# Fitting a helical minibinder to a Clostridium Hpt domain

The surface that this binder covers, on an Hpt domain-containing protein from Clostridium, is built mostly from helices. Nonpolar side chains make up much of it, bordered by polar and acidic residues and by a loop that carries a leucine. The binder is a helical protein of 70 residues.

Target sequence: MTNTIKYNLLNWGCDVETALNRFLNDETLYLECLKMLIDDETFEKLGESIRNNDISLAFDCSHTLKGVISNLEITPMLKIVIEILEPLRRGESQGLSNKYDLLIDSRDILKRIVYSK

Starting binder sequence: DSDEEELLERIRDAGYDVADLFFSNMDFRDPEVRELFRKAAERLAKEFGLDYELVEEIFDEVLEEVEEAQ

At the start, binder helix 1 lays V18, L21 and F22 across a patch that includes target F23, L29, C33, M36, V68 and L72. Binder helices 1 and 2 both meet target L24, and binder R43 forms a salt bridge with target D26.

All structures here are computed, and the effect of each substitution is inferred from prediction rather than measured. Each trial alters the reference, meaning the best design so far, and is compared with it. Residues belong to the binder unless marked as the target's.

## Trial 1: L21→Q + F22→H + E47→Y

Following L21→Q + F22→H + E47→Y, the complex is predicted to be much less stable. In the reference, L21 rests against target C33, V68, N71 and L72, F22 meets target M36, and E47 only grazes target L24. The variant cannot be placed reliably, so its contacts are unknown, but polar glutamine plausibly suits the nonpolar site of L21 poorly.

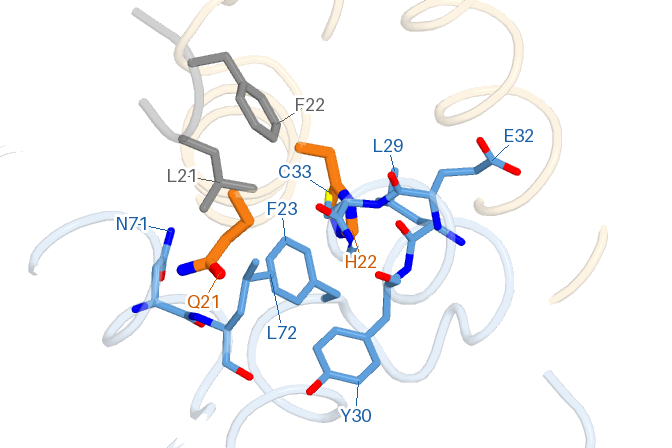
L21→Q + F22→H laid onto the reference pose near target F23, C33 and L72, with old side chains gray, new ones orange and target residues blue. These views use one predicted model apiece and draw its polar contacts as dashes; the text follows the consensus of the predictions, so the two can differ.

## Trial 2: I11→W + L21→F + E47→R

Should I11→W + L21→F + E47→R be made, recognition of the target is expected to deteriorate sharply. W11 still touches target L24, F21 trades target N71 for M36, and R47 hydrogen-bonds to the target loop's backbone. However, N25 loses its hydrogen bond to target D40 and F48 leaves target L24, suggesting that the larger rings disturb the surrounding fit.

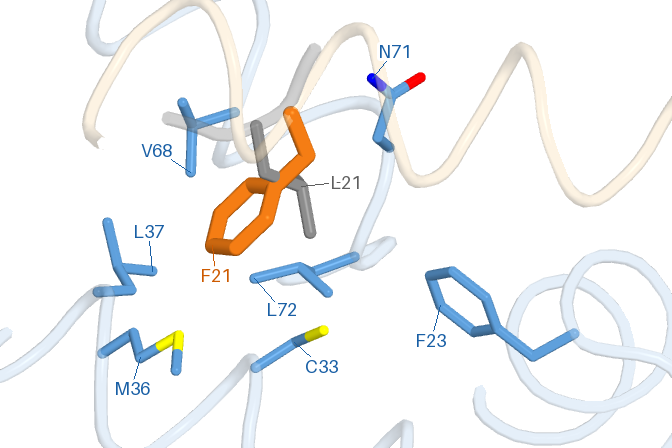
L21→F among target C33, M36, V68 and L72.

## Trial 3: L21→M + F22→Y + F48→V

In a word, the prediction for L21→M + F22→Y + F48→V is worse, and by a wide margin. No dependable arrangement of the complex emerges. Flexible methionine may fit the site of L21 less well, and the short valine may fail to reach target L24 as F48 does.

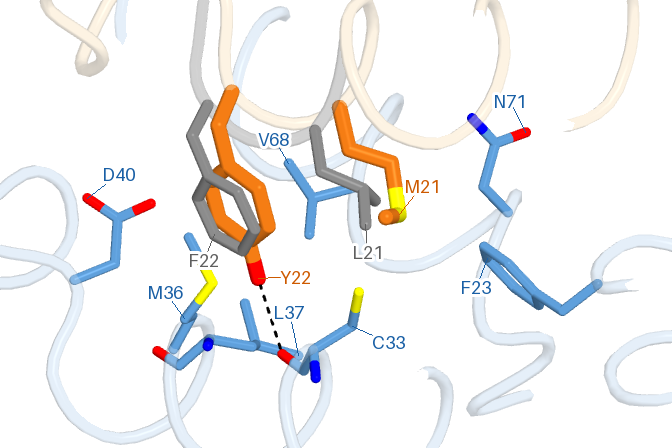
L21→M + F22→Y near target C33, M36 and V68.

## Trial 4: I11→F + L44→R + E47→L

The predicted outcome of I11→F + L44→R + E47→L for engagement of the target is a large loss. I11 and L44 both lie against target L24, whereas R44 only brushes it and neither F11 nor L47 holds a contact. The binder shifts, and R10 loses its hydrogen bonds to target N21. Bulk and charge probably disrupt the nonpolar cradle around target L24.

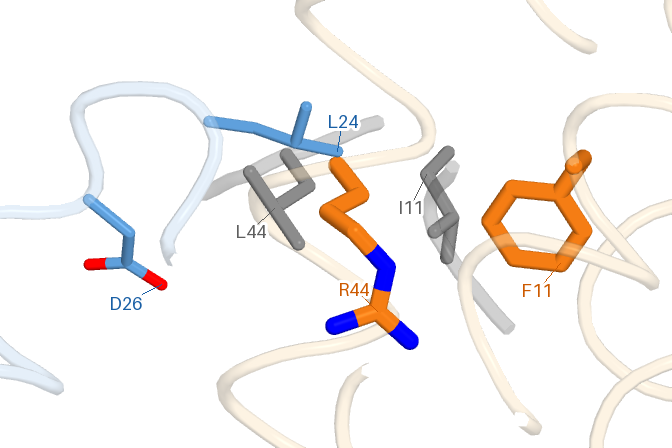
L44→R + I11→F beside target L24 and D26.

## Trial 5: N25→F + L36→V

Following N25→F + L36→V, the modelled complex is far less stable. Position 25, at the end of helix 1, exchanges hydrogen bonds to target D40 and T42 for packing against target L37, D40 and V68. V36 keeps target E32 but trades target L29 for M36. V18 and F48 also lose contacts, so the new ring may be accommodated at a cost elsewhere.

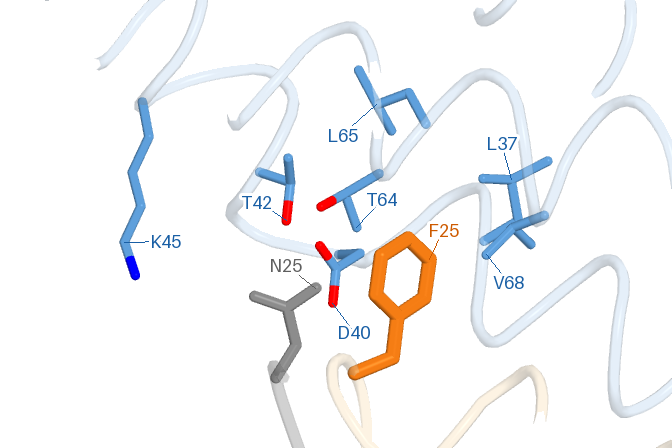
N25→F near target L37, D40, T42 and V68.

## Trial 6: A14→L + F22→Y

With A14→L + F22→Y, recognition of the target is expected to improve. Alanine at this helix 1 position reaches only target L24, while leucine also spans target F23 and L29. Y22 meets target M36 just as F22 does. The likelier source of the gain is therefore leucine filling a nonpolar gap, although D17 and V18 give up some contacts. This variant becomes the reference.

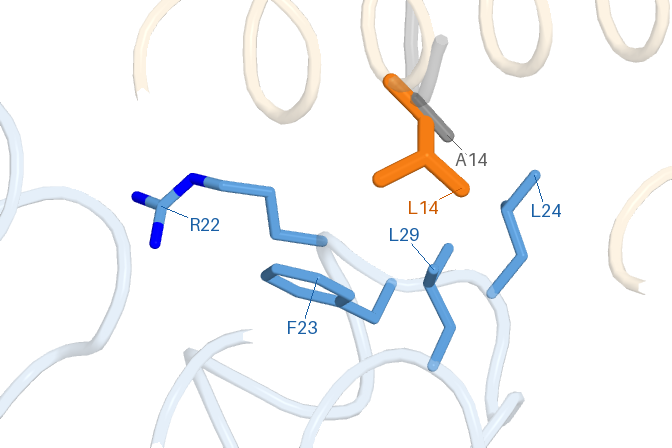
A14→L beside target F23, L24 and L29.

## Trial 7: I11→W + S24→N + A40→I

The short verdict on I11→W + S24→N + A40→I is much worse predicted binding. In the reference, I11 touches target L24, S24 hydrogen-bonds to target D40, and A40 lies against target L29. The variant's placement is too uncertain to give contacts, but every side chain grows, so crowding is a reasonable guess.

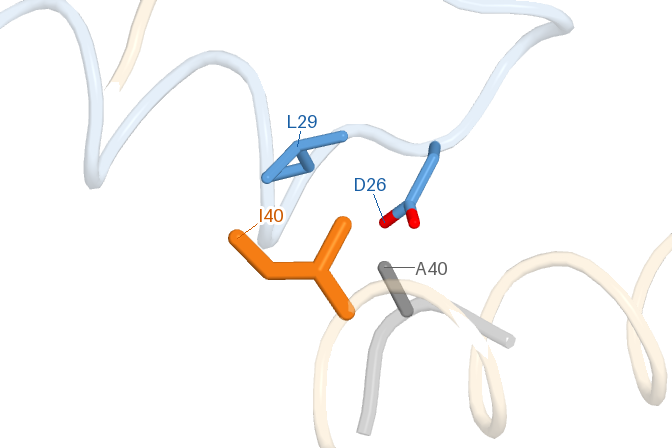
A40→I laid onto the reference pose near target D26 and L29.

## Trial 8: D17→I + L21→I + N25→A

The computed outcome of D17→I + L21→I + N25→A is an improvement in engagement. D17 only skims target R22 and N71, whereas I17 settles against both and against target F23. I21 keeps target C33 and V68 and exchanges target M36 for L72. A25 gives up hydrogen bonds to target D40 and E41 but touches target M36. A more continuous nonpolar face on helix 1 seems to outweigh the lost polar contacts, and all three substitutions are carried forward.

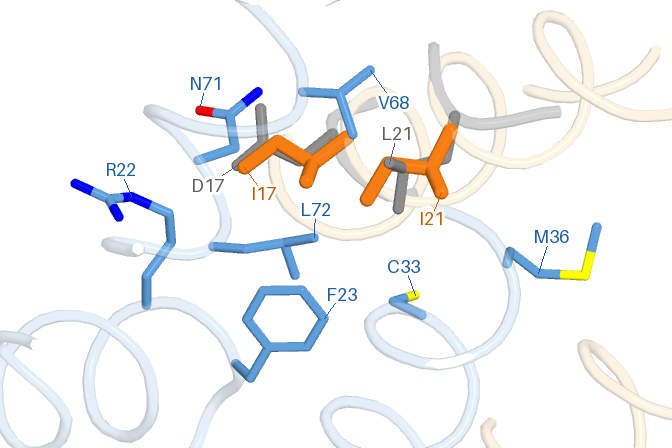
L21→I + D17→I near target R22, F23, C33, V68 and N71.

## Trial 9: R10→A + L44→I

Following R10→A + L44→I, the complex is predicted to be about equally stable. Alanine forfeits the hydrogen bonds to target N21 and most contact with target L24, while I44 still meets that leucine. Exposed hydrogen bonds compete with water, which may explain why these seem dispensable. The reference stays.

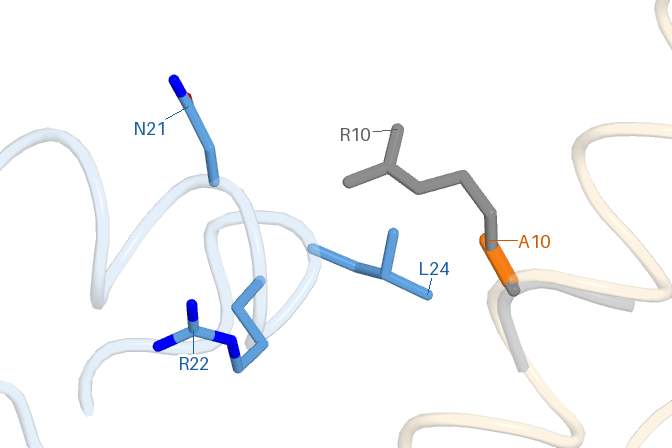
R10→A beside target N21, R22 and L24.

## Trial 10: L7→K + R10→M

Should L7→K + R10→M be made, recognition is expected to continue essentially unaltered. K7 and the unchanged I11 lose touch with target L24, while M10 keeps that contact without bonding to target N21. Again those hydrogen bonds appear to add little. Neither substitution is kept.

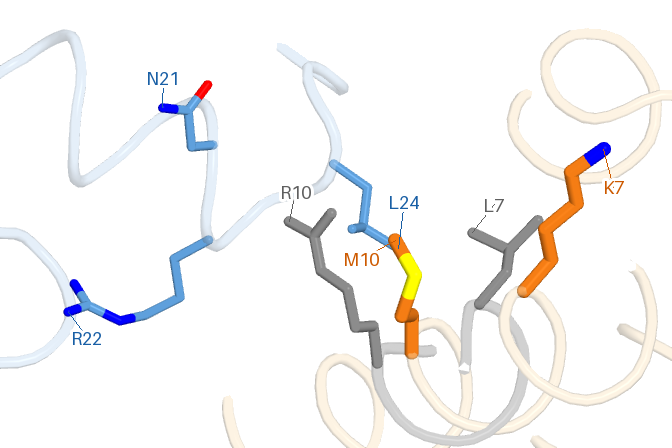
R10→M + L7→K near target N21, R22 and L24.

## Trial 11: Y22→Q + M26→T + L36→I

In a word, the prediction for Y22→Q + M26→T + L36→I is neutral. Q22 still lies against target M36, but T26, in the loop after helix 1, no longer reaches it. I36 retains target E32 and loses target L29. This edge of the interface appears tolerant, and the reference is unchanged.

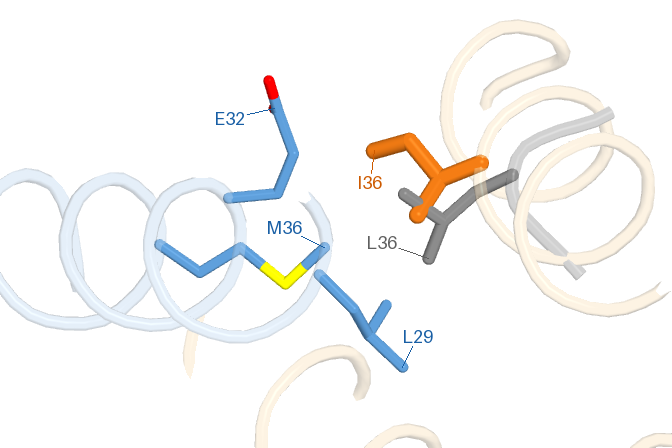
L36→I near target L29, E32 and M36.

## Trial 12: L7→F + L14→K + I17→L

For engagement of the target, L7→F + L14→K + I17→L brings a large predicted loss. The original residues together cover target R22, F23, L24, L29 and N71, and the variant finds no convincing position on the target. Lysine is a likely cause, since burying its charge among target F23, L24 and L29 would be costly, but it is not tested alone.

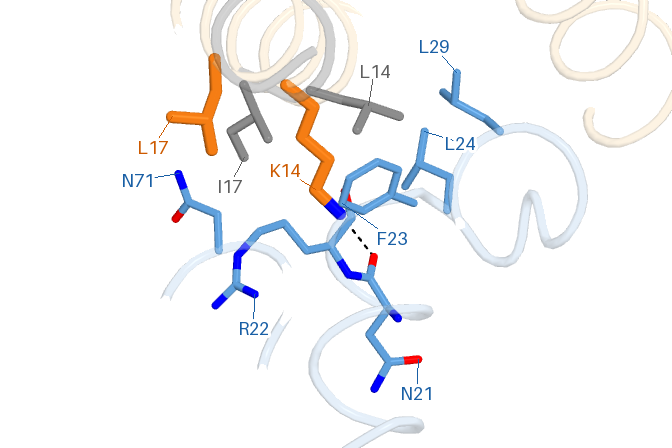
L14→K + I17→L near target F23, L24, L29 and N71.

## Trial 13: M26→I + L36→I + E47→Q

Following M26→I + L36→I + E47→Q, the modelled complex is more stable. E47, on helix 2, has no lasting contact, whereas Q47 hydrogen-bonds to the backbone of target L24. Unlike a carboxylate, an amide can donate to a backbone carbonyl, which may underlie the gain. I26 preserves the contact with target M36, and I36 again keeps only target E32. All three substitutions enter the reference.

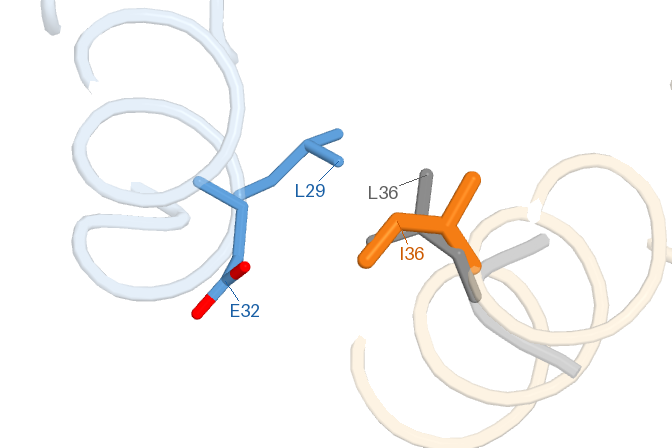
L36→I beside target L29 and E32.

## Trial 14: E5→R + Y16→I + E56→L

With E5→R + Y16→I + E56→L, recognition is expected to stay much the same. None of these positions, on helices 1 and 3, engages the target steadily before or after, which fits the result even though I11 slips from target L24. The reference stands.

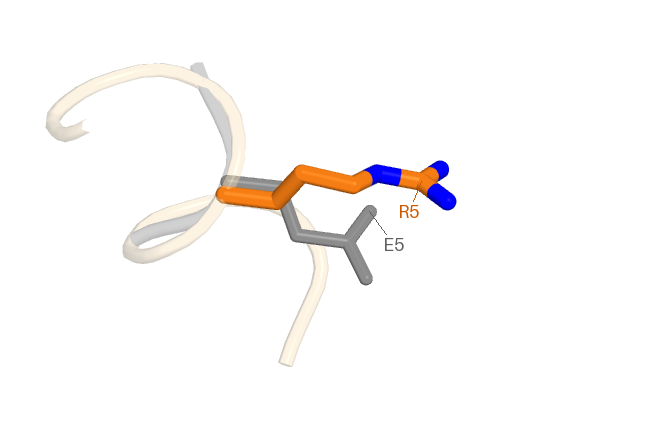
E5→R, with no target residue close enough to be drawn.

## Trial 15: L14→Y + I21→M + Q47→H

Put briefly, L14→Y + I21→M + Q47→H is predicted to be far worse. Y14 keeps leucine's partners and adds a hydrogen bond to target D26, while M21 leaves target V68 for F23 and N71. H47 loses the backbone hydrogen bond, and I11, I17 and V18 each shed a contact. The new polar bond apparently cannot repay a poorer fit along helix 1.

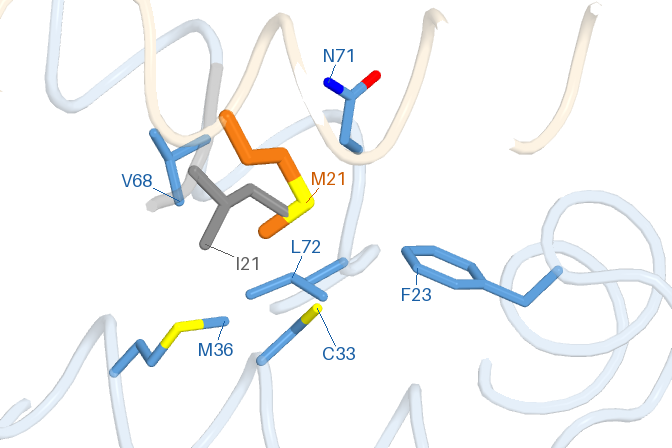
I21→M among target F23, C33, V68, N71 and L72.

## Trial 16: Y22→W + I26→T + E32→R

The computed outcome of Y22→W + I26→T + E32→R is no appreciable change in engagement. W22 keeps target M36 but loses target C33. T26 retreats to a glancing contact with target M36, which is all that binder position 32 makes with either charge. This region again seems permissive, and the reference is retained.

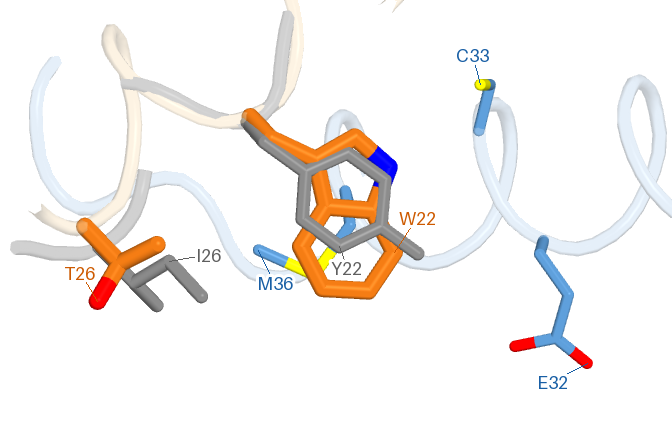
Y22→W + I26→T near target E32, C33 and M36.

## Trial 17: L14→M + A25→Y

Following L14→M + A25→Y, the complex is predicted to be much less stable. M14 touches the same residues as leucine, while Y25 keeps target M36 and trades target D40 for E41. S24 loses its hydrogen bond to target D40, and A40 parts from target L29. As in trial 5, a ring at position 25 may displace its neighbours, though methionine could share the blame.

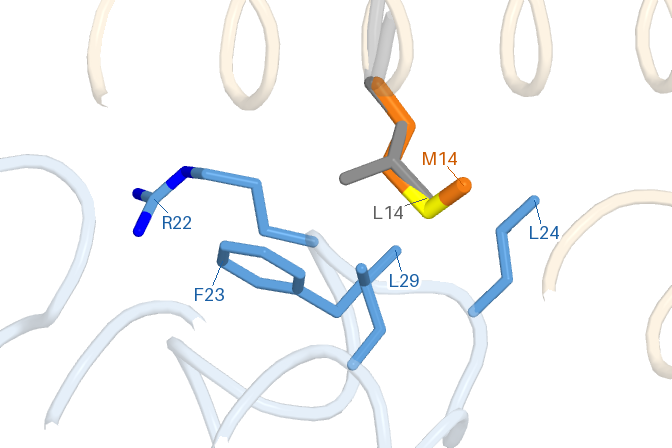
L14→M beside target F23, L24 and L29.

## Trial 18: L14→E + D20→A + S24→R

Should L14→E + D20→A + S24→R be made, recognition is expected to deteriorate severely. E14 loses target L24 and brings negative charge close to target D26, probably causing repulsion. R24 leans on target T64 instead of bonding to target D40, so an opposite charge does not guarantee a salt bridge. A20 loses only a faint contact with target V68.

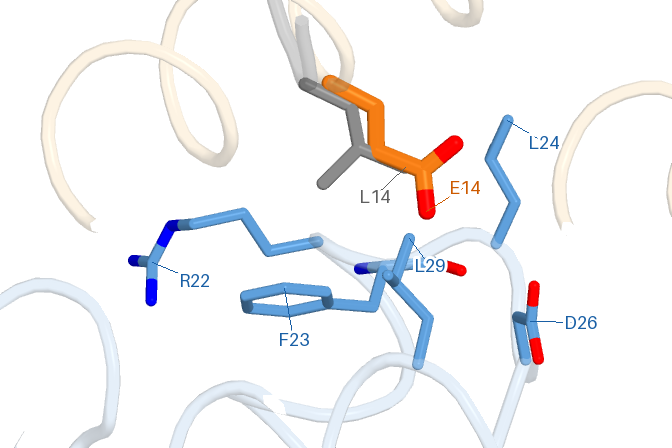
L14→E near target F23, L24, D26 and L29.

## Trial 19: Y22→A + I26→M + Q47→K

In a word, the prediction for Y22→A + I26→M + Q47→K is neutral. A22 loses target C33, but both it and M26 touch target M36. K47 moves the backbone hydrogen bond from target L24 to target N25, and R43 gains a salt bridge with target E32. These exchanges seem to balance, and the reference stays.

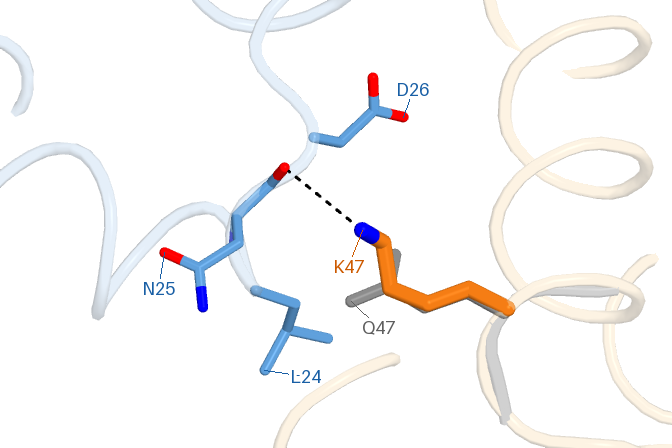
Q47→K beside target L24, N25 and D26.

## The final design

The best design is that of trial 13, which carries A14→L + D17→I + L21→I + F22→Y + N25→A + M26→I + L36→I + E47→Q. It is predicted to bind far better than the start, and its interface is modelled with confidence.

Final binder sequence: DSDEEELLERIRDLGYIVADIYFSAIDFRDPEVREIFRKAAERLAKQFGLDYELVEEIFDEVLEEVEEAQ

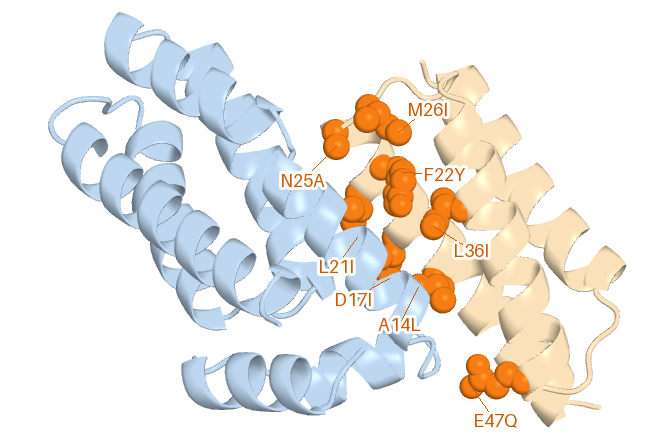
The whole final complex, with the target pale blue, the binder pale orange and the side chains that differ from the start as orange spheres.

## What this target wants from a binder

Because substitutions always come in groups here, the role of any single position remains an inference. The predictions favor an aliphatic ridge on helix 1, with L14, I17, V18 and I21 covering target F23, L29, C33, V68 and L72. Beside it, nonpolar I11, L44 and F48 enclose target L24, and small S24 and A25 sit by target D40.

At the rim, they favor a hydrogen-bond donor such as glutamine or lysine at position 47, facing the target loop's backbone, although trial 2 suggests that such a bond cannot rescue poor packing. R43 keeps its salt bridge with target D26 but is never varied. Positions 10, 22 and 26 accept a range of side chains.

The predictions disfavor designs with charge at position 14 or 44, aromatic rings at 11, 14, 21 or 25, or a larger residue at 24. Glutamine at 21 and methionine at 14 or 21 also appear only in much poorer variants. The favored binder thus has leucine or isoleucine along the centre of the interface, small residues at the end of helix 1, and polar groups at its edges.